Client: The target is a von Willebrand factor A domain-containing protein 5A-like sequence from teleost fish: MDEDEFDCGDIDYESPADAAPDPQDNLLLQLVSLQKASGCWELDATLADVFGKTEDELTNQKPAQVDGSVWATLLALIWLYGCKIEQQVEWQFVAMKAASWIGSQKVGDLSQCVCVGNVLLGCHVTKETLGI

The starting antibody Fv is: VH: QVQLVQSGAEVKKPGASVKVSCKASGYNIADYLMNWMRQAPGQGLEWMGWIILSAGKITYADKFQGRVTFTLDTSISTAYMELSRLRSDDTAVYYCARGLEGQLWQLAYWGQGTLVTVSS VL: DVVMTQSPLSLPVTLGQPASISCRSSQSLLTSLGINLLHWYLQKPGQSPQLLIYLASNRASGVPDRFSGSGSGTDFTLKISRVEAEDVGVYYCMQIKRGRLTFGQGTKLEIK

Here is the predicted structure of the unmutated complex.
Amino acid sequence: MDEDEFDCGDIDYESPADAAPDPQDNLLLQLVSLQKASGCWELDATLADVFGKTEDELTNQKPAQVDGSVWATLLALIWLYGCKIEQQVEWQFVAMKAASWIGSQKVGDLSQCVCVGNVLLGCHVTKETLGI
Amino acid sequence: QVQLVQSGAEVKKPGASVKVSCKASGYNIADYLMNWMRQAPGQGLEWMGWIILSAGKITYADKFQGRVTFTLDTSISTAYMELSRLRSDDTAVYYCARGLEGQLWQLAYWGQGTLVTVSS
Amino acid sequence: DVVMTQSPLSLPVTLGQPASISCRSSQSLLTSLGINLLHWYLQKPGQSPQLLIYLASNRASGVPDRFSGSGSGTDFTLKISRVEAEDVGVYYCMQIKRGRLTFGQGTKLEIK
Repeated sequence: MDEDEFDCGDIDYESPADAAPDPQDNLLLQLVSLQKASGCWELDATLADVFGKTEDELTNQKPAQVDGSVWATLLALIWLYGCKIEQQVEWQFVAMKAASWIGSQKVGDLSQCVCVGNVLLGCHVTKETLGI
Repeated sequence: QVQLVQSGAEVKKPGASVKVSCKASGYNIADYLMNWMRQAPGQGLEWMGWIILSAGKITYADKFQGRVTFTLDTSISTAYMELSRLRSDDTAVYYCARGLEGQLWQLAYWGQGTLVTVSS
Repeated sequence: DVVMTQSPLSLPVTLGQPASISCRSSQSLLTSLGINLLHWYLQKPGQSPQLLIYLASNRASGVPDRFSGSGSGTDFTLKISRVEAEDVGVYYCMQIKRGRLTFGQGTKLEIK
């Protein structure tokens, strides 16, 4: 059932039994649940929802030299580092798997793809920050 | 190899400001969180906040909000922490620290510390 | 902010004997992903802190296996199975929930 169903709202302090879920945790959980065992994401509407975008917004901006899974995985990494850095310990292994998977795809220089993804997501991360 | 080298000890009067530098080598300082901590003589560690330029984010601990400013100068690979309106209880060793690659919150690289003494 | 409370604050130990340090947080550090957001550090005399245990129970690289961490949620423990002379220093737990760090008060371990 929906985890937010019994939430009492925003509380500055928590007790162990009654802590309200952080709405940002819901988006992170969604992203993590979508990662394939190989380490990638598929480019689809469910991923786009995590970013507050439509699937068309993601696909229309995809650089021609990468496939959908590489593009989706880059966008997920950009979003994690650009939007969720405070929670990095919760996704550090998710990001490690993603970067390893991208490396195994034997794609060329991804600097342009990172630049496009930054603009699309409103982020400012570097390729080096992403571990790719 | 990653190294963090801090500026030398400072003596300040109450009401003044201090700016501690932390020169980084072995990596691009824009890409990693730079944390600042302090430790009063004989006391425990206290977190002051962090900055990461590549994500465009800064966080200050509530206690220092309004008195502390973090900046980076990437052209000389140097991070700065400036603390204003100094009081005697700001006397401490100030540390910069960076996390491991891919594990940003595991603070493994620490500067040597900068003693700031605030006395009238 | 999350308050971290260590006990004891002073820990005299005979060489070769075990030591145990407790850390309690005012809020749960266990995430919905099953991760405990707690690290342990050792600050040896005259040195900067060094990481011992990350995420409650994982030894950092180069840390001897006589060090172990356990616990979950609000109660955590660092154990040293046999204290050696180089273990002298101040031990800190540190929480990292929501990117806002707080340290425990520190536990000074000394050889008696």

How does it sit?

Consultant: All structures and binding effects here come from prediction, not laboratory measurement. Numbering runs sequentially along each chain. Heavy-chain Trp50, Lys57 and Trp105 gather around the target loop bearing Ile85 and Glu86, while heavy-chain Asp31 reaches target Thr126 and Thr129. The light chain covers target Leu29, Val89 and Glu90, all in helices.

Client: What does light-chain L33Y do?

Consultant: It is predicted to leave binding about the same. In CDR-L1, tyrosine keeps leucine's contacts with target Leu29 and Glu90 and adds Val32, but light-chain Ile35 loses touch with Glu90. The parent sequence, meaning the best design so far, stays as it is.

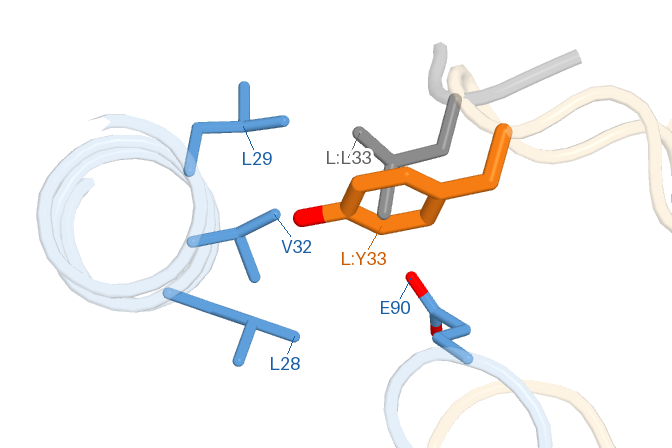
Light-chain L33Y near target Leu29, Val32 and Glu90, with the old side chain gray, the new one orange and the target blue. The close-ups each come from a single predicted structure, whose polar contacts are dashed; a bond that most other predictions lack is treated as absent in the text.

Client: And heavy-chain D31F?

Consultant: Expected affinity hardly moves, so aspartate stays. This CDR-H1 residue hydrogen-bonds to target Thr126 and Thr129 but lies near the similarly charged Glu128. Phenylalanine rests against Glu128 and gives up those bonds, so relief from repulsion may offset their loss.

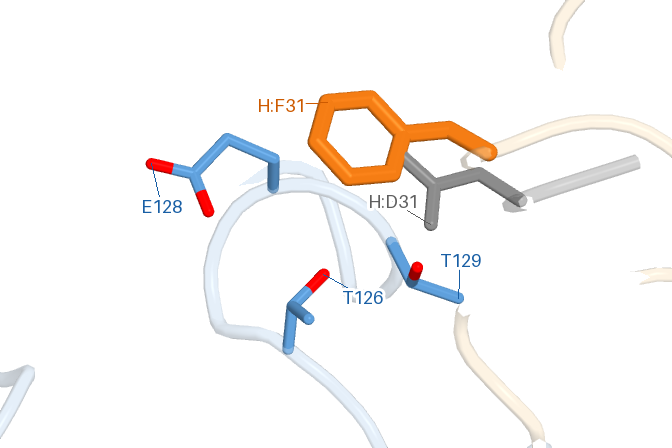
Heavy-chain D31F with target Thr126, Glu128 and Thr129.

Client: How does heavy-chain A55V fare?

Consultant: It is predicted to improve binding and enters the parent sequence. In CDR-H2, alanine only grazes target Tyr81, whereas valine also brushes Gly82, His124 and Val125. It may fill spare room, though these contacts are faint.

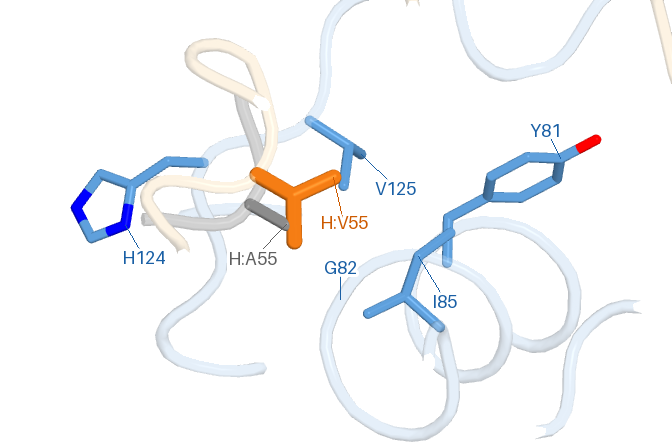
Heavy-chain A55V among target Tyr81, Gly82, His124 and Val125.

Client: What about heavy-chain W105Y?

Consultant: This change is expected to enhance affinity and is carried forward. Either CDR-H3 ring hydrogen-bonds to the target's Ile85 backbone and lies against Glu86, Gln88 and Val89. Nearby, heavy-chain Val55 replaces heavy-chain Leu104 against Ile85. Tyrosine may fit more comfortably, but its own contacts don't explain the gain.

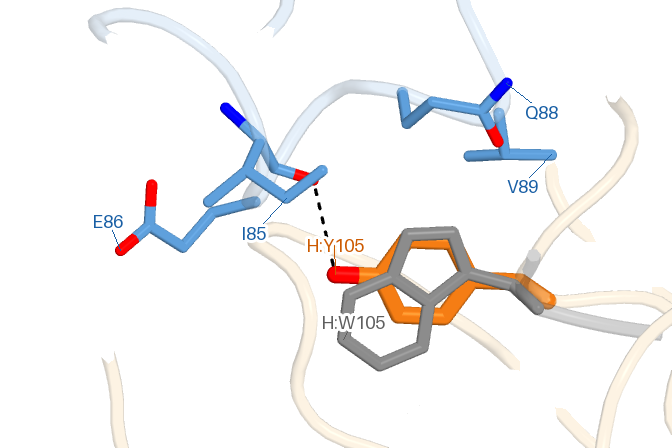
Heavy-chain W105Y with target Ile85, Glu86, Gln88 and Val89.

Client: And light-chain T31I?

Consultant: It is predicted to impair binding and is dropped. Both side chains touch target Glu90, but with isoleucine, light-chain Leu33 loses contact with target Leu29 and Glu90. The added nonpolar bulk may displace CDR-L1.

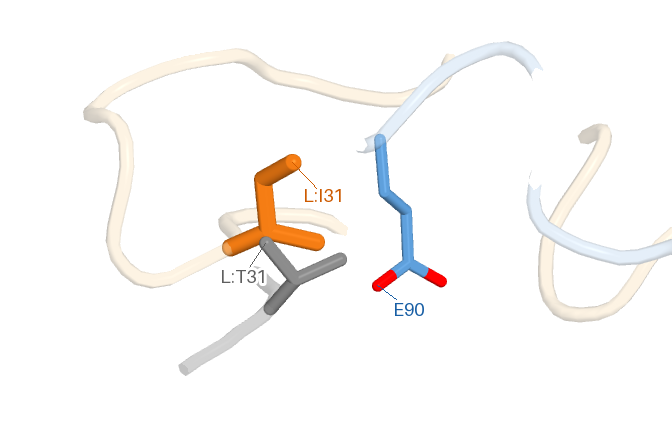
Light-chain T31I beside target Glu90.

Client: What happens with heavy-chain W50K?

Consultant: The change is expected to reduce affinity sharply, so tryptophan stays. Its ring in CDR-H2 leans on target Glu86. Lysine might seem a natural partner for glutamate, but the complex can no longer be placed reliably, suggesting that the broad ring provides support a flexible charge cannot.

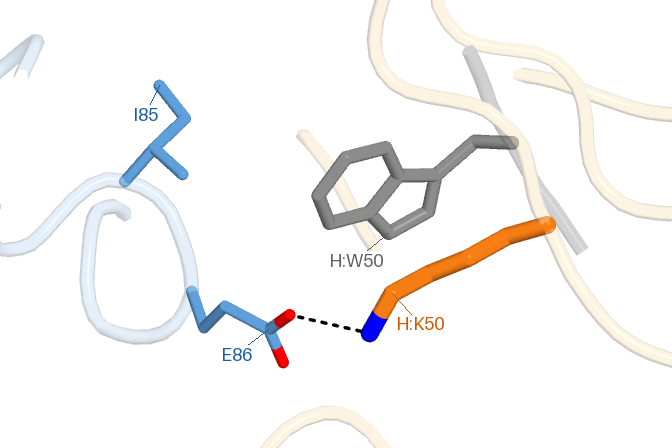
Heavy-chain W50K with target Ile85 and Glu86.

Client: And light-chain I96M?

Consultant: That is predicted to impair binding and is set aside. Either CDR-L3 residue meets target Val89, although heavy-chain Ser54 loses contact with target Thr126 in the variant. Isoleucine's stiffer, branched shape may suit the site, but the local contacts leave the cause open.

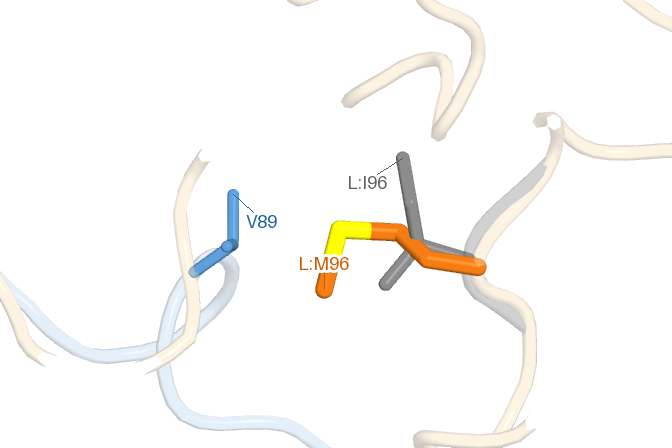
Light-chain I96M beside target Val89, with the old binder laid onto the new pose.

Client: What does light-chain R98H do?

Consultant: Predicted binding is essentially unchanged, and arginine stays. In the current parent sequence this CDR-L3 residue only skims target Glu86, as does histidine.

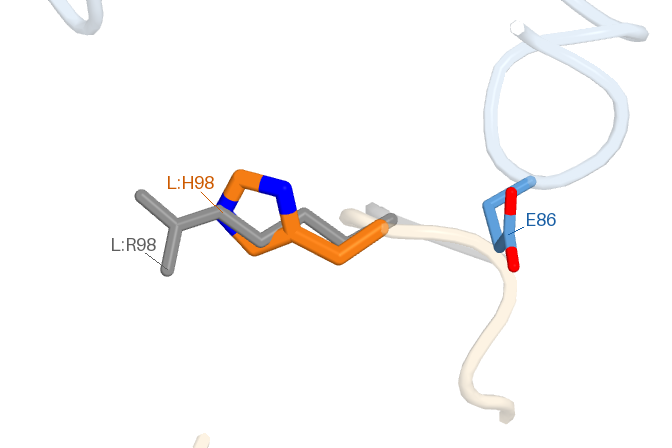
Light-chain R98H near target Glu86.

Client: And light-chain R98K?

Consultant: No real shift in affinity is expected, so the parent sequence holds. Lysine retains the positive charge and the marginal contact with target Glu86. Heavy-chain Asp31 gains contact with target Glu128, to no evident benefit.

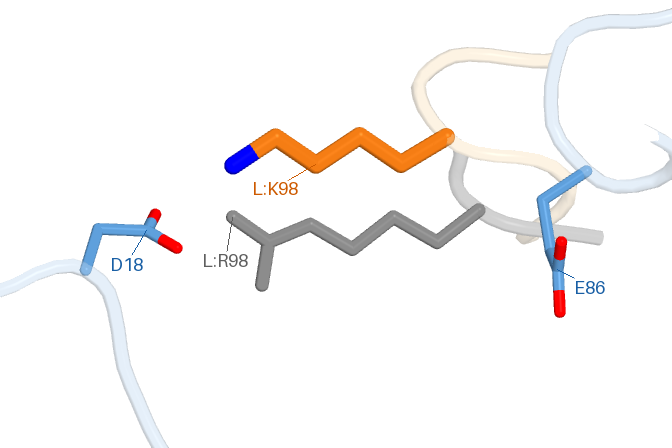
Light-chain R98K with target Asp18 and Glu86.

Client: How about heavy-chain Y105R?

Consultant: It is predicted to impair binding severely and is discarded. Tyrosine bonds to the target's Ile85 backbone while nestling against Glu86, Gln88 and Val89. Arginine yields no dependable arrangement to inspect, but it probably cannot replace the ring's close fit.

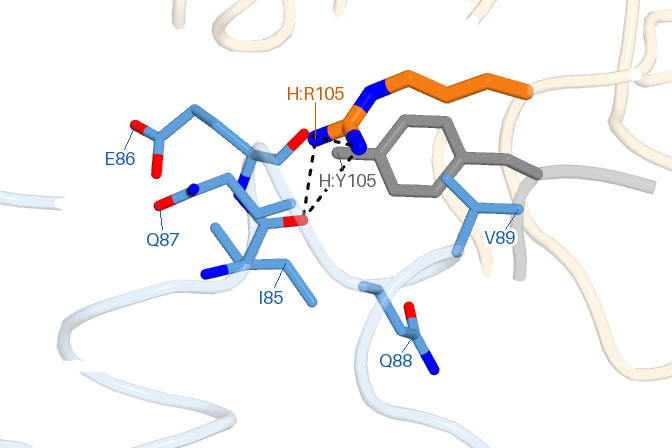
Heavy-chain Y105R with target Ile85 through Val89.

Client: What comes of light-chain T31S?

Consultant: This change is expected to enhance affinity and joins the parent sequence. Serine still touches target Glu90, while light-chain Ser32 gains a hydrogen bond to target Asp25 and light-chain Leu37 reaches Glu90. Taken with the isoleucine trial, this suggests that less bulk here lets CDR-L1 settle closer.

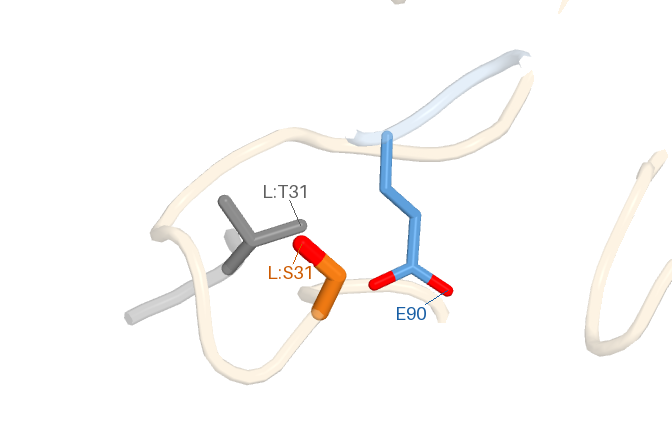
Light-chain T31S beside target Glu90.

Client: And light-chain H39I?

Consultant: Binding is predicted to stay level, so histidine remains. It lies at the edge of target Val89, and isoleucine makes no consistent target contact. A new hydrogen bond from light-chain Arg98 to target Gln87 brings no clear advantage.

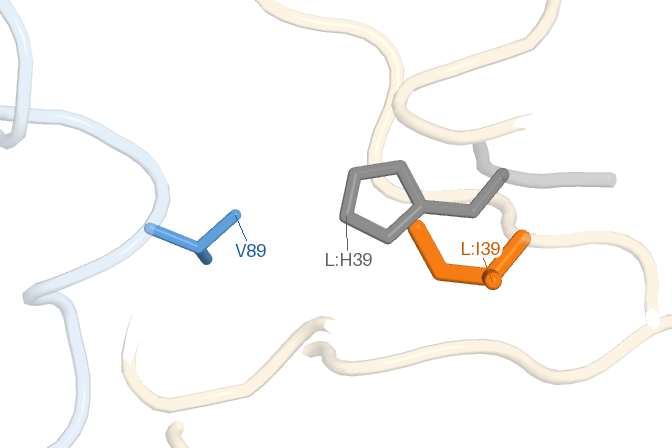
Light-chain H39I near target Val89.

Client: What about heavy-chain Y105H?

Consultant: It is expected to reduce affinity, so tyrosine is retained. Histidine hydrogen-bonds to the backbone of target Ile85 and Glu86 but no longer presses against Gln88 and Val89. Heavy-chain Asp31 and Gln106 also lose hydrogen bonds, though the light chain gains some contacts. The smaller ring may cover too little of this patch.

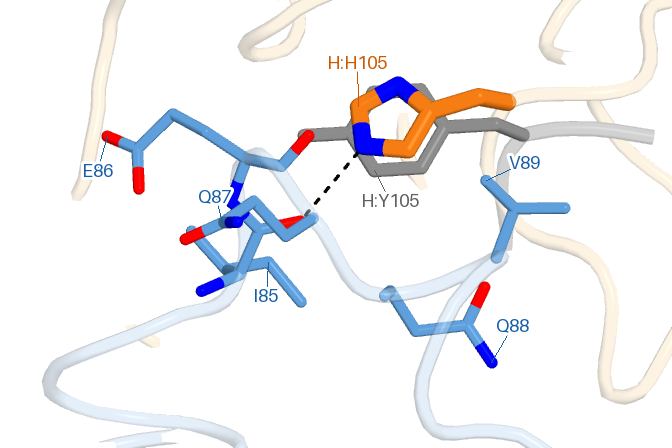
Heavy-chain Y105H with target Ile85 through Val89.

Client: How does light-chain R98K fare with light-chain Ser31 in place?

Consultant: Predicted affinity is again about the same, and the change is not kept. Arginine now forms salt bridges with target Asp22 and Asp25, and lysine preserves them, so either positive side chain appears to serve.

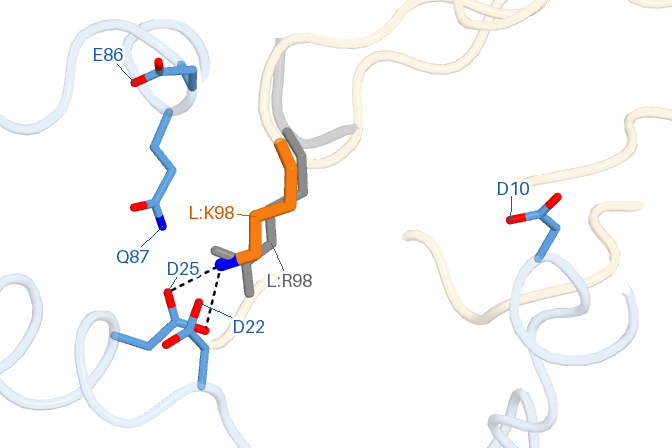
Light-chain R98K with target Asp22, Asp25, Glu86 and Gln87.

Client: And heavy-chain S54T?

Consultant: Little difference in binding is expected, so serine stays. Threonine keeps this CDR-H2 position against target Thr126 but lacks serine's hydrogen bond to Thr129, which suggests that bond is dispensable.

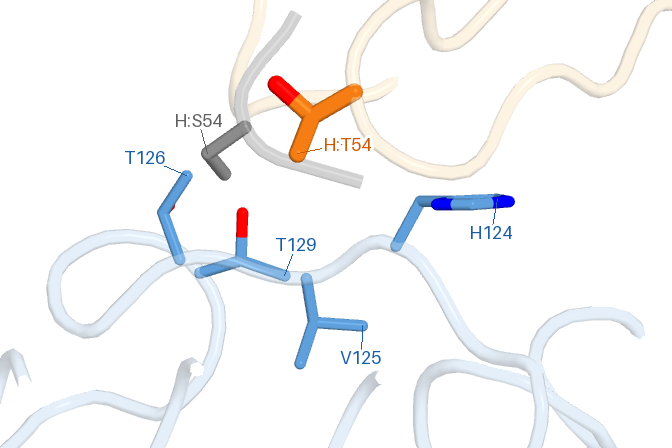
Heavy-chain S54T with target His124, Val125, Thr126 and Thr129.

Client: What does light-chain G99Y do?

Consultant: It is predicted to impair binding greatly and is rejected. The backbone of this CDR-L3 glycine hydrogen-bonds to that of target Glu86, whereas tyrosine merely rests against the residue. Among other shifts, heavy-chain Tyr105 loses target Val89 and light-chain Ser32 loses its bond to target Asp25. The ring probably prevents the backbones from approaching closely.

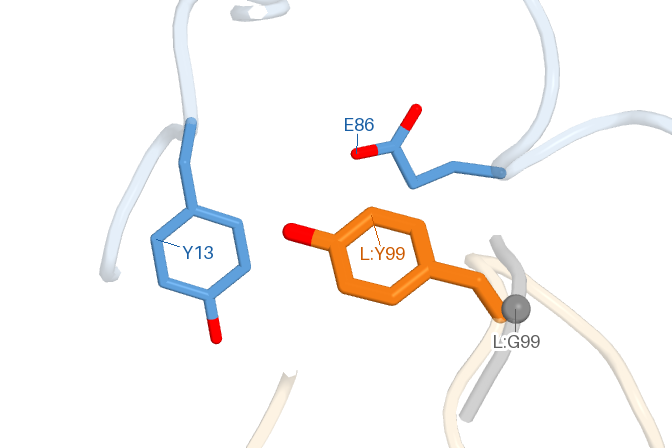
Light-chain G99Y with target Tyr13 and Glu86, with the old binder laid onto the new pose.

Client: Which variant ranks highest overall?

Consultant: The one combining heavy-chain A55V and W105Y with light-chain T31S: VH: QVQLVQSGAEVKKPGASVKVSCKASGYNIADYLMNWMRQAPGQGLEWMGWIILSVGKITYADKFQGRVTFTLDTSISTAYMELSRLRSDDTAVYYCARGLEGQLYQLAYWGQGTLVTVSS VL: DVVMTQSPLSLPVTLGQPASISCRSSQSLLSSLGINLLHWYLQKPGQSPQLLIYLASNRASGVPDRFSGSGSGTDFTLKISRVEAEDVGVYYCMQIKRGRLTFGQGTKLEIK

It is predicted to bind far better than the starting design, with moderate confidence in the modelled interface.

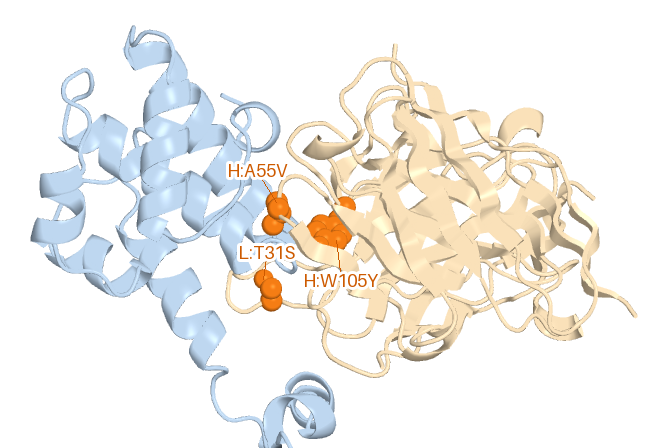
The whole final complex, with the target pale blue, the binder pale orange and side chains that differ from the start as orange spheres.

Client: So what does this target want from a binder?

Consultant: The predictions favor a close fit around target Ile85 through Glu90. On the heavy chain, that means tryptophan at 50, valine over alanine at 55, and a hydrogen-bonding aromatic ring at 105, where tyrosine leads both tryptophan and histidine. On the light chain, they favor a small serine at 31 beside target Glu90, isoleucine at 96 against Val89, and glycine at 99 for the backbone bond to Glu86.

Heavy-chain 31 and 54 and light-chain 33, 39 and 98 tolerate the changes tried, without predicted gain. Avoid extra bulk at light-chain 31 and methionine at light-chain 96. The largest predicted losses come from putting a large ring at light-chain 99 or trading the rings at heavy-chain 50 and 105 for positive charges, however inviting the acidic target looks.